# Reading a minibinder interface on a Burkholderiales chemotaxis signal transduction protein

Target sequence: MNPSKRPSLQSFEAELARKLAESAQRPQQAGWLALAFQGVRALLPLSQAGEIFAPTPLQRLPHCQPWVVGVADMRGTMCLIFDWVRLLDCAPQAPTPFEQAGAYWVGFNPAMGVHAALCVDRLYGLRHENDLEFESAQGRYLSGISRLARDAQGEQWLELDLHALCASAVFQNLLMPGFSRSVPAVPAVPLLT

Starting binder, 63 residues: PTILERVERAGEEFLEEVRRRGLDGLPPSEIMNALFDVLLDRFGDEVTILEIIDVINEVFRKQ

A model of the two together, with the target as the first chain:
């Protein structure tokens, strides 16, 4: 008998998930979820953050852009799982090879109307305005990155803007150019249209 | 009918066929993934992956 391959959230991560859910109930709350993926530290505004999930079985999507990790059922909702570091081209080094789904998935706030989740390797908890010193990165750098921040320990963080990300053409164009998909016949249900 | 209405109808017909074949006891995630594959194959040149995801979530919500 194999033990479950689905890791459950640890006590810290479970408490963080509870606090994040409470923050979603108060969309005017200032603050950020501090996280990292592939060595890139980022701050996700709490107004844009949804639930934190342990990875579940995902369906890989061949023939999509490299940042498309796949799709998965997240408690009854199908969501796109994607590599935001690769999509935003914000890693200081060349991207690592494929199959990087992270240790956690952080969903977009449902109010955004986009069923997607960020891949995350580490969660650092919540940050508030007095924990951070911001500087502008407005518009000239990366769609989906709004500001830079520095914490008291001197570490730099990229502030994500999921609204700008979702509006970008690169996020909306997930298939590789020039590819036509084919589907195996089984378990094809004949669609009688 | 709009393209999204056609995609939604196809999703509904898929779920009706799953029931007719007695396959509705499969894990919902497996049914959802199979539907995603069918819709992507059939409509992938006309709608985005995100639009397919939205339709699937809407069709399953109505269940």
């Amino acid at each position: 008998m194999n033990p479950s391959k689905r890791p459950s959230l640890q006590s810290f991560e479970a408490e963080l998930a509870r606090k994040l859910a409470e923050s979603a109930q108060r969309p005017q709350q200032a603050g950020w979820l501090a996280l990292a993926f592939q060595g890139v530290r980022a701050l996700l505004p709490l107004s844009q953050a949804g639930e934190i999930f342990a990875p579940t079985p995902l369906q890989r999507l061949p023939h999509c852009q490299p940042w498309v990790v796949g799709v998965a059922d997240m408690r009854g909702t199908m969501c796109l799982i994607f590599d935001w570091v690769r999509l935003l081209d914000c890693a200081p080094q060349a991207p690592t090879p494929f199959e990087q789904a992270g240790a956690y998935w952080v969903g977009f706030n449902p109010a955004m109307g986009v069923h997607a989740a960020l891949c995350v390797d580490r969660l650092y908890g919540l940050r508030h305005e007095n924990d951070l010193e911001f500087e502008s990165a407005q518009g000239r750098y990366l769609s989906g990155i709004s500001r830079l921040a520095r914490d008291a320990q001197g570490e730099q963080w990229l502030e994500l803007d999921l609204h700008a990300l979702c509006a970008s053409a690169v996020f909306q164009n997930l298939l590789m150019p020039g590819f036509s998909r084919s589907v195996p016949a089984v378990p094809a249900v004949p669609l009688l249209t | 009918p709009t393209i999204l209405e056609r995609v939604e109808r196809a999703g509904e017909e898929f779920l009706e066929e799953v029931r007719r074949r007695g396959l509705d006891g499969l894990p919902p995630s497996e049914i959802m993934n199979a539907l995603f594959d069918v819709l992507l194959d059939r409509f992938g040149d006309e709608v985005t992956i995100l639009e397919i995801i939205d339709v699937i979530n809407e069709v399953f919500r109505k269940q």

The binder meets this chemotaxis protein mainly through its second and third helices. They cover a hydrophobic surface formed by target Leu61, Val71, Met78, Leu80, Phe171, Leu174 and Leu175, with the target's polar Gln59 and Asp73 alongside. All structures and outcomes here are computational predictions, not measurements.

Each trial modifies the best design so far, called the baseline. Substitutions are always in the binder, and target residues are labelled as such.

## Helix 3 and the target's leucines

Trial 1 is E17F/I49M/D54S. Glu17 rests on target Val189, Ile49 sits against target Leu61, Leu174 and Leu175, and Asp54 grazes target Gly113 and His115. Compared with the baseline, the set produces looser predicted binding. No reliable pose emerges, so contacts cannot explain the loss, though flexible methionine may fit the leucines less well than branched isoleucine.

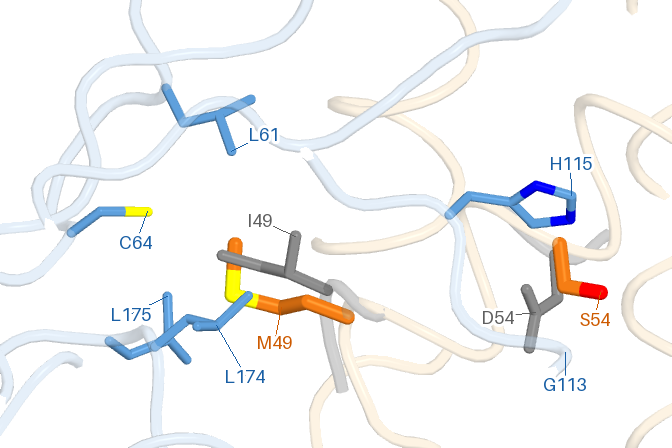
I49M and D54S near target Leu61, His115, Leu174 and Leu175, with old side chains gray, new ones orange and target residues blue. Throughout, dashed lines are the polar contacts of just the one model drawn; some don't hold up in repeat predictions, and the text doesn't count them.

Trial 2, V18D/D41E/I49N, changes Ile49 again, along with Val18, which brushes target Val189, and Asp41, which skims target Arg181 to Val183. It makes predicted binding much weaker, and the binder's placement is uncertain. Polar asparagine probably suits the leucines poorly, since their side chains offer no hydrogen bonds.

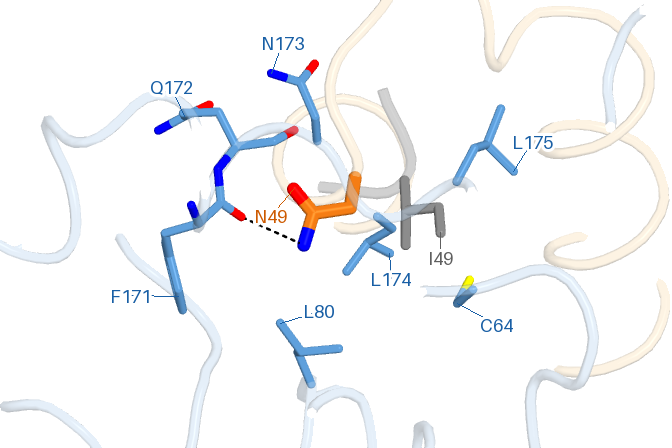
I49N with target Leu80, Phe171, Leu174 and Leu175.

## Around target Asp73 and the adjoining hydrophobic surface

Trial 3 is M32R/N33S/D41A, all in helix 2. Met32 lies against target Asp73 and Asn33 against target Gln59, while Asp41 is peripheral. After these substitutions, the binder is expected to gain affinity, and it becomes the baseline.

Arg32 forms a salt bridge with target Asp73 and leans on target Gly76. Ser33 hydrogen-bonds to target Gln59 through both side chain and backbone, and Ala41 just reaches target Phe179. Giving the polar target residues complementary partners is the likely benefit, although no substitution is tested alone.

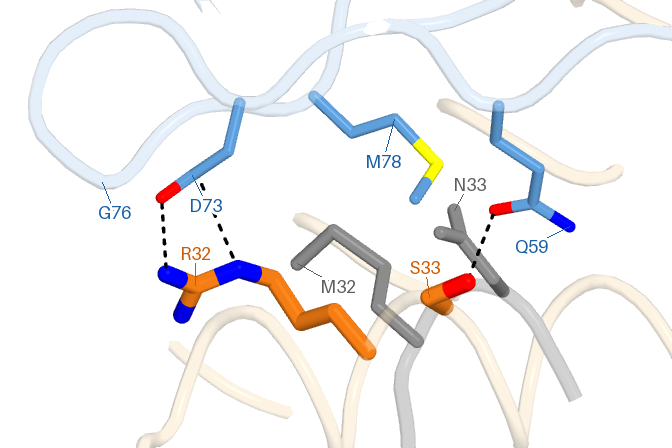
M32R and N33S with target Gln59, Asp73, Gly76 and Met78.

Trial 4, L26V/R32I/G44A, replaces that arginine and two loop residues: Leu26, with no lasting target contact, and Gly44, which grazes target Phe179. Predicted affinity turns out far lower. The binder shifts, with Ile32 on target Met78 and Ala44 on target Phe179. These hydrophobic contacts apparently cannot repay the loss of the salt bridge and of Asp37's hydrogen bond to target Gln59.

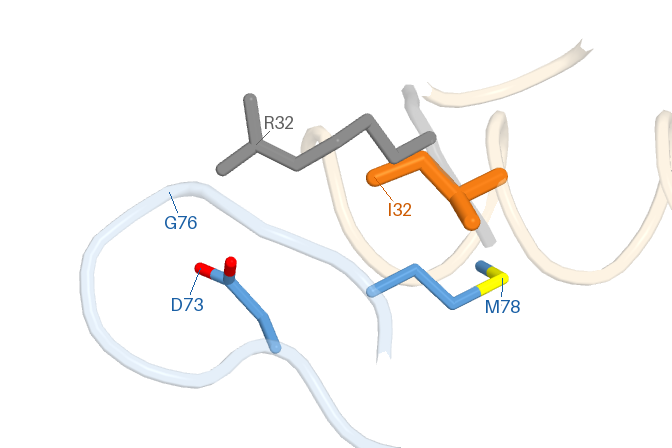
R32I with target Asp73, Gly76 and Met78.

Trial 5 is F36L/I49D/I56K. Phe36 covers target Leu61, Val71 and Met78, Ile49 touches target Leu61, and Ile56 brushes target Met78. Against the baseline, this binder shows a large loss of predicted affinity and has no dependable pose. Shrinking the aromatic side chain while bringing charges to a hydrophobic surface plausibly costs both packing and hydration.

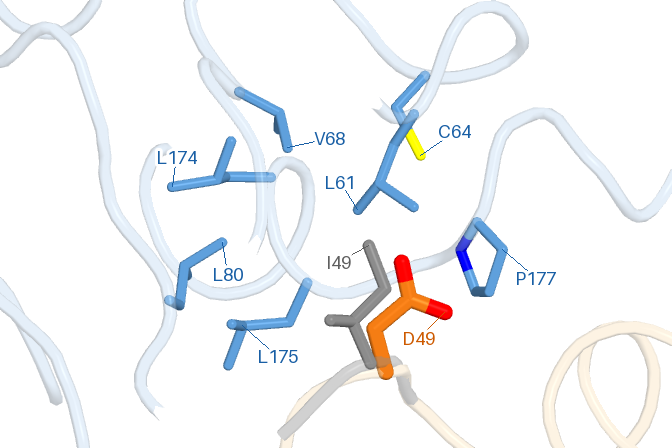
I49D laid onto the baseline pose, with target Leu61, Leu80, Leu174 and Leu175.

Trial 6, S29G/R32E/S33G, alters Ser29 and Arg32, both on target Asp73, and Ser33, the partner of target Gln59. In this variant, the modelled association is far weaker. Glu32 puts a negative charge beside target Asp73, Gly29 loses contact, and Gly33 keeps only the backbone hydrogen bond. Repulsion is a likely cause, and the glycines may also loosen the helix.

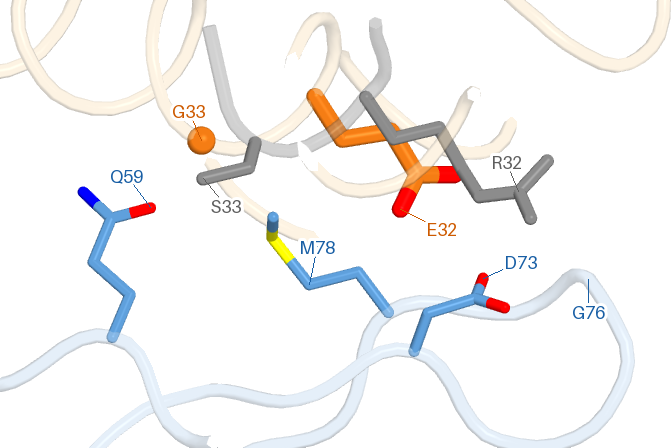
R32E and S33G with target Gln59, Asp73, Gly76 and Met78.

Trial 7 is L40Q/I49M/I53F. Leu40 contacts target Phe179, Ile49 meets target Leu61, and Ile53 nestles among target Val71, Met78 and Leu80. The combination produces much looser computed binding. The pose is unresolved, but a phenyl ring may be too bulky for the space Ile53 fills.

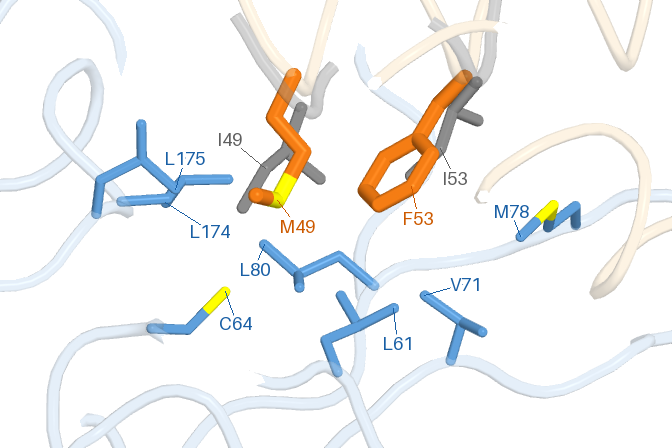
I53F and I49M with target Leu61, Val71, Met78 and Leu80.

## Helix 2 and the edges of the interface

Trial 8 is E12F/S29A/R42E. Ser29 touches target Asp73, while Glu12 and Arg42 have no persistent target contact in the baseline. The substitutions make predicted binding stronger and are carried forward. Ala29 stays on target Asp73, Phe12 and Glu42 remain unengaged, and Ile56 settles onto target Met78. The contacts explain little, though alanine's preference for helices could help.

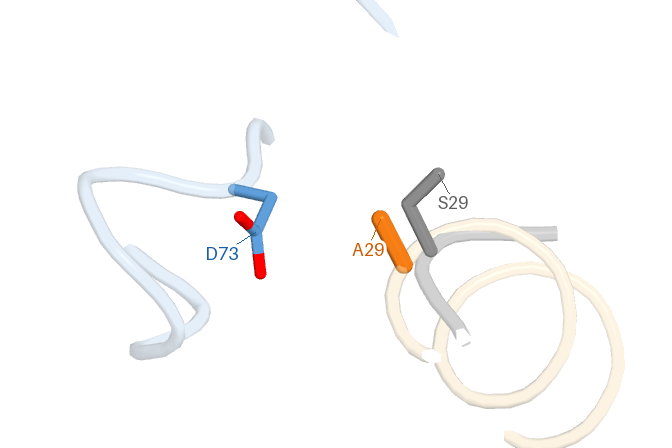
S29A beside target Asp73.

Trial 9, E30Q/V38A/F60S, changes Glu30 and Val38 in helix 2 and Phe60 in helix 3, none of which steadily touches the target. Afterwards, the binder is expected to lose affinity. The new residues make no steady contacts either, so the cause may be indirect, perhaps poorer packing within the binder.

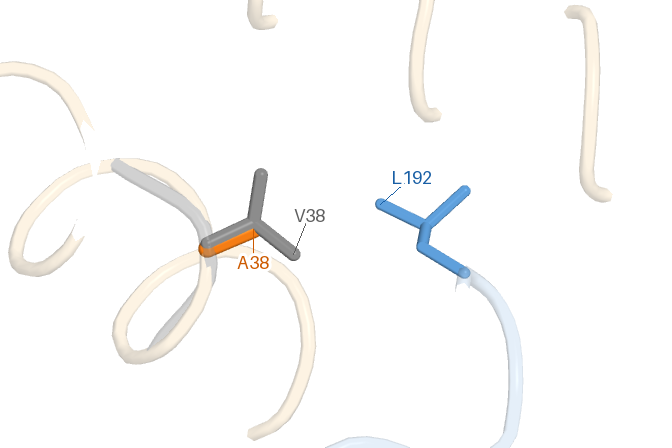
V38A and target Leu192, with the baseline laid onto the new pose.

Trial 10 is R32A/D37N/E42R. Arg32 pairs with target Asp73, Asp37 hydrogen-bonds to target Gln59, and Glu42 has no target partner. Computed affinity turns out much lower. Asn37 preserves the hydrogen bond, whereas Ala32 merely grazes target Met78. The missing salt bridge is the leading suspect, though restoring Arg42 may contribute.

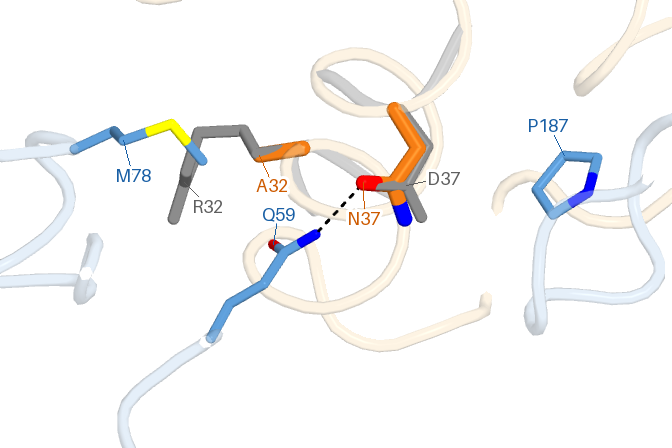
R32A and D37N with target Gln59 and Met78, the baseline laid onto the new pose.

Trial 11, E30Q/D37S/F60S, repeats two substitutions at noncontacting positions and replaces Asp37 opposite target Gln59. This binder shows essentially no change in predicted affinity, so the baseline stays. Ser37 keeps the hydrogen bond, suggesting that it needs no charge, and Gln30 brushes target Leu192. Set beside trial 9, either V38A is harmful there or D37S offsets a cost of the shared pair.

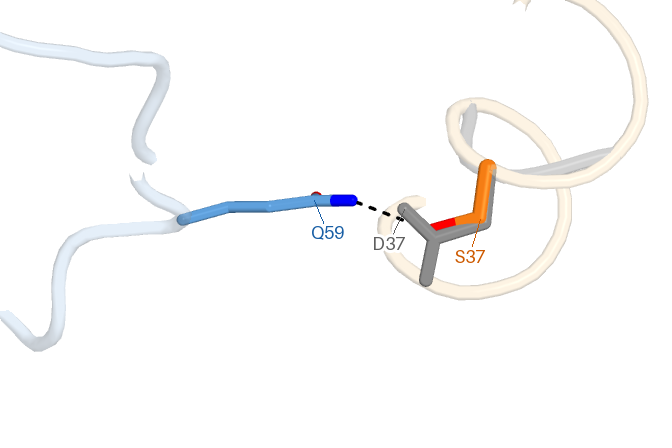
D37S and target Gln59, with the baseline laid onto the new pose.

## The hydrophobic centre and the strand at target Met78

Trial 12 is A29N/I49Q/N57F. Ala29 meets target Asp73, and Ile49 contacts target Leu61, Cys64 and Leu174. Asn57 lies on target Thr77 and Met78, hydrogen-bonding to the latter's backbone. The variant's predicted hold on the target is far weaker, with no trustworthy pose. The chemistry looks mismatched twice: glutamine brings an amide to the leucines, and phenylalanine's ring cannot make the backbone hydrogen bond.

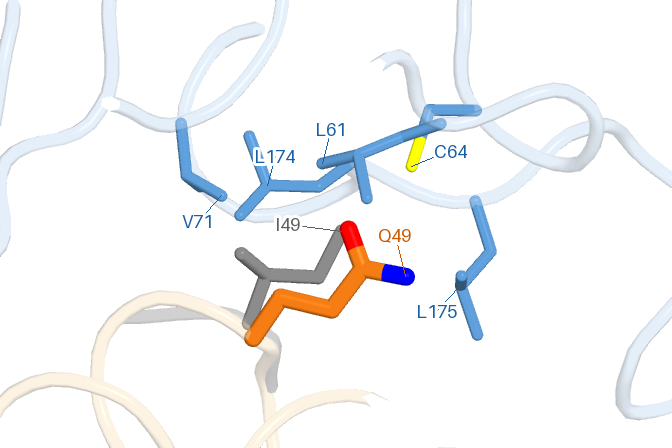
I49Q laid onto the baseline pose, with target Leu61, Cys64, Leu174 and Leu175.

Trial 13 is F36Y/L40M/L50F. Phe36 spans target Leu61, Val71 and Met78, Leu40 skims target Leu61, and Leu50 sits on target Leu80 and Phe171. Together they produce much looser predicted binding. Phe50 adds target Val114 and Leu174, and Met40 reaches target Phe179, but the binder moves and both Tyr36 and Ile53 miss target Val71. The added bulk may prevent proper seating.

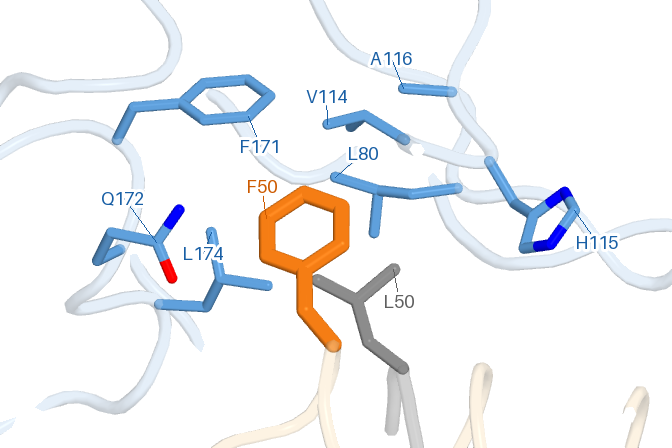
L50F with target Leu80, Val114, Phe171 and Leu174.

Trial 14, F36Y/D45N/I49V, changes Phe36 and Ile49, which share target Leu61, plus loop residue Asp45, lightly touching target Ser180 and Val183. It makes modelled binding much weaker. In a shifted pose, Tyr36 lies on target Leu61 and Pro62, Val49 touches only target Leu174 and Leu175, and Asn45 is unengaged. Asp37 also loses its bond to target Gln59. Even an added hydroxyl and a shortened side chain may be enough to upset this fit.

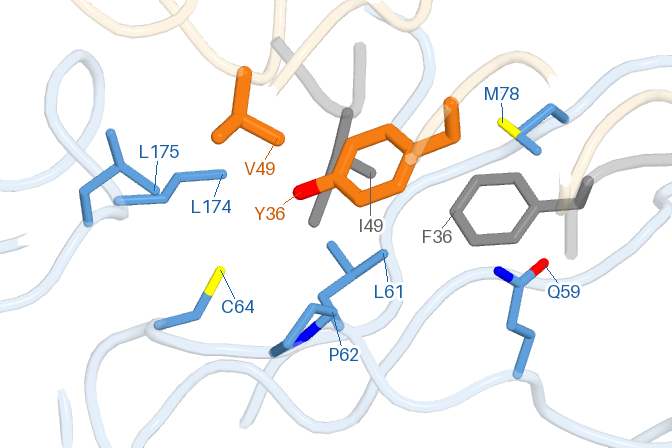
I49V and F36Y with target Leu61, Pro62, Met78, Leu174 and Leu175.

Trial 15 is A29E/R32Q/I56L. Ala29 and Arg32 face target Asp73, and Ile56 rests on target Met78. After the change, the binder is expected to suffer a large loss in affinity. Leu56 keeps its contact, but Glu29 disengages and Gln32 lies on target Met78 with no salt bridge. Lost charge complementarity again seems the likeliest explanation.

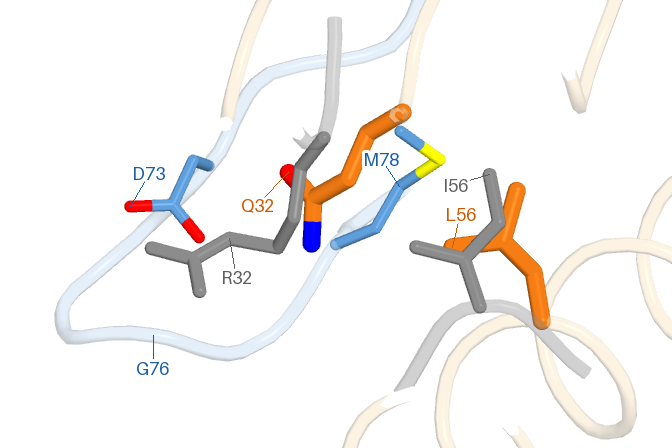
R32Q and I56L with target Asp73, Gly76 and Met78.

Trial 16, A29H/I49W/I53S, replaces Ala29 beside target Asp73, Ile49 at the target's leucines, and Ile53 among target Val71, Met78, Leu80 and His115. Predicted affinity turns out far lower, and the binder cannot be placed reliably. Tryptophan may crowd one hydrophobic site while serine leaves the other underfilled.

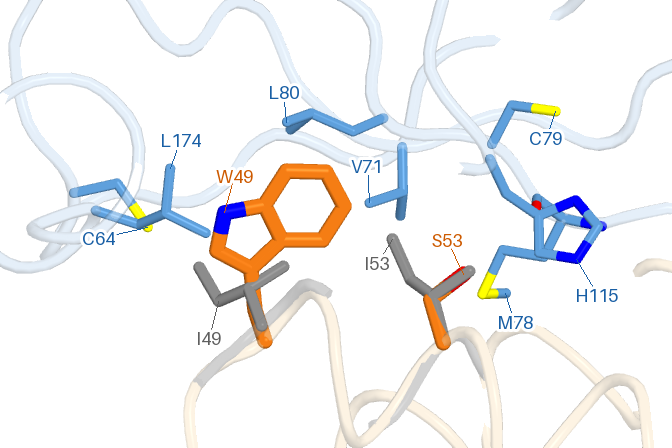
I49W and I53S laid onto the baseline pose, with target Val71, Met78, Leu80 and Leu174.

## Facing target Gln59 and Met78

Trial 17 is S33T/D37Y/N57Q. Ser33 and Asp37 hydrogen-bond to target Gln59, and Asn57 to the backbone of target Met78. Relative to the baseline, this binder shows a large loss of computed affinity. Its contacts are too uncertain to read, but every replacement is larger, which could spoil the spacing these hydrogen bonds require.

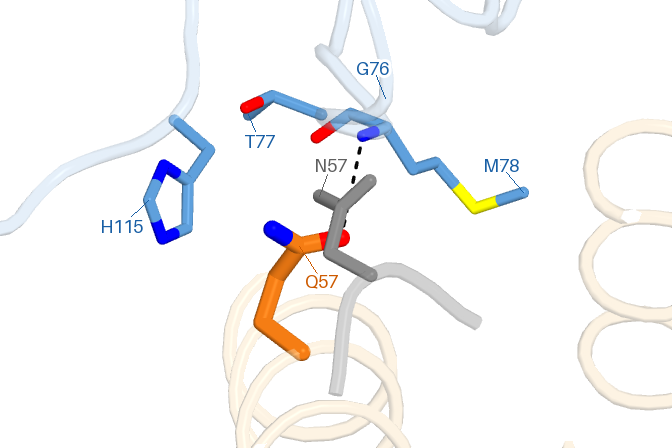
N57Q with target Gly76, Thr77, Met78 and His115.

Trial 18 is D37S/I56V/F60S. Asp37 bonds to target Gln59, Ile56 touches target Met78, and Phe60 has no regular target partner. In this variant, predicted binding is stronger, and the substitutions are kept. Ser37 and Val56 retain the same partners, and Ser60 has none. Trial 11 shares D37S/F60S, so the difference points to adding I56V or keeping Glu30, though the contacts do not show why.

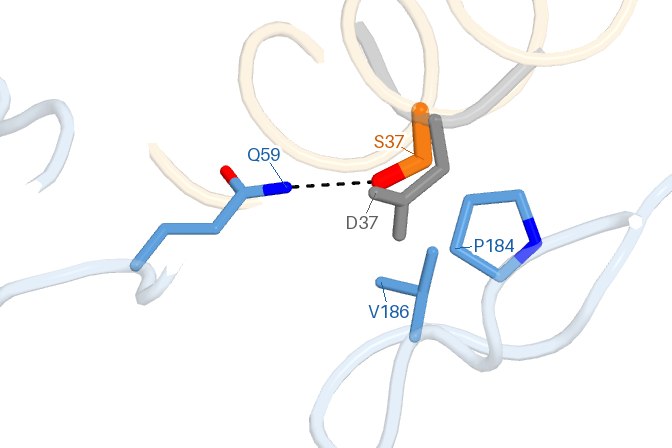
D37S with target Gln59, Pro184 and Val186, the baseline laid onto the new pose.

## The interface as a whole

The best design is that of trial 18, predicted to bind far better than the start. It combines the substitutions of trials 3, 8 and 18: E12F/S29A/M32R/N33S/D37S/D41A/R42E/I56V/F60S.

Final sequence: PTILERVERAGFEFLEEVRRRGLDGLPPAEIRSALFSVLLAEFGDEVTILEIIDVVNEVSRKQ

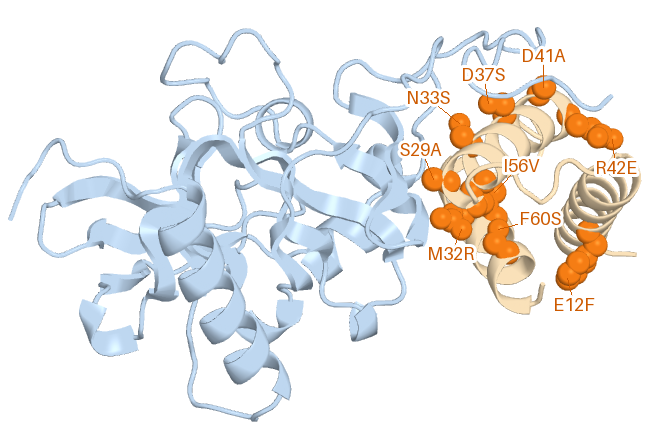
The final complex, with the target pale blue, the binder pale orange and side chains that differ from the start as orange spheres.

The predictions favor a closely fitted hydrophobic centre, with binder Phe36 over target Leu61, Val71 and Met78, Ile49 among the target's leucines, Leu50 against target Leu80 and Phe171, and Ile53 between target Val71, Met78 and Leu80. Every variant altering this group fares worse, although always with other substitutions present. At binder position 56, valine is enough to cover target Met78.

Around that centre, they favor binder Arg32 opposite target Asp73, a small alanine at 29, compact hydrogen-bonding residues such as serine at 33 and 37 for target Gln59, and Asn57 for the backbone of target Met78. They argue against acidic residues near target Asp73, giving up the arginine, enlarging the hydrogen-bonding side chains, and putting polar or oversized residues into the hydrophobic centre.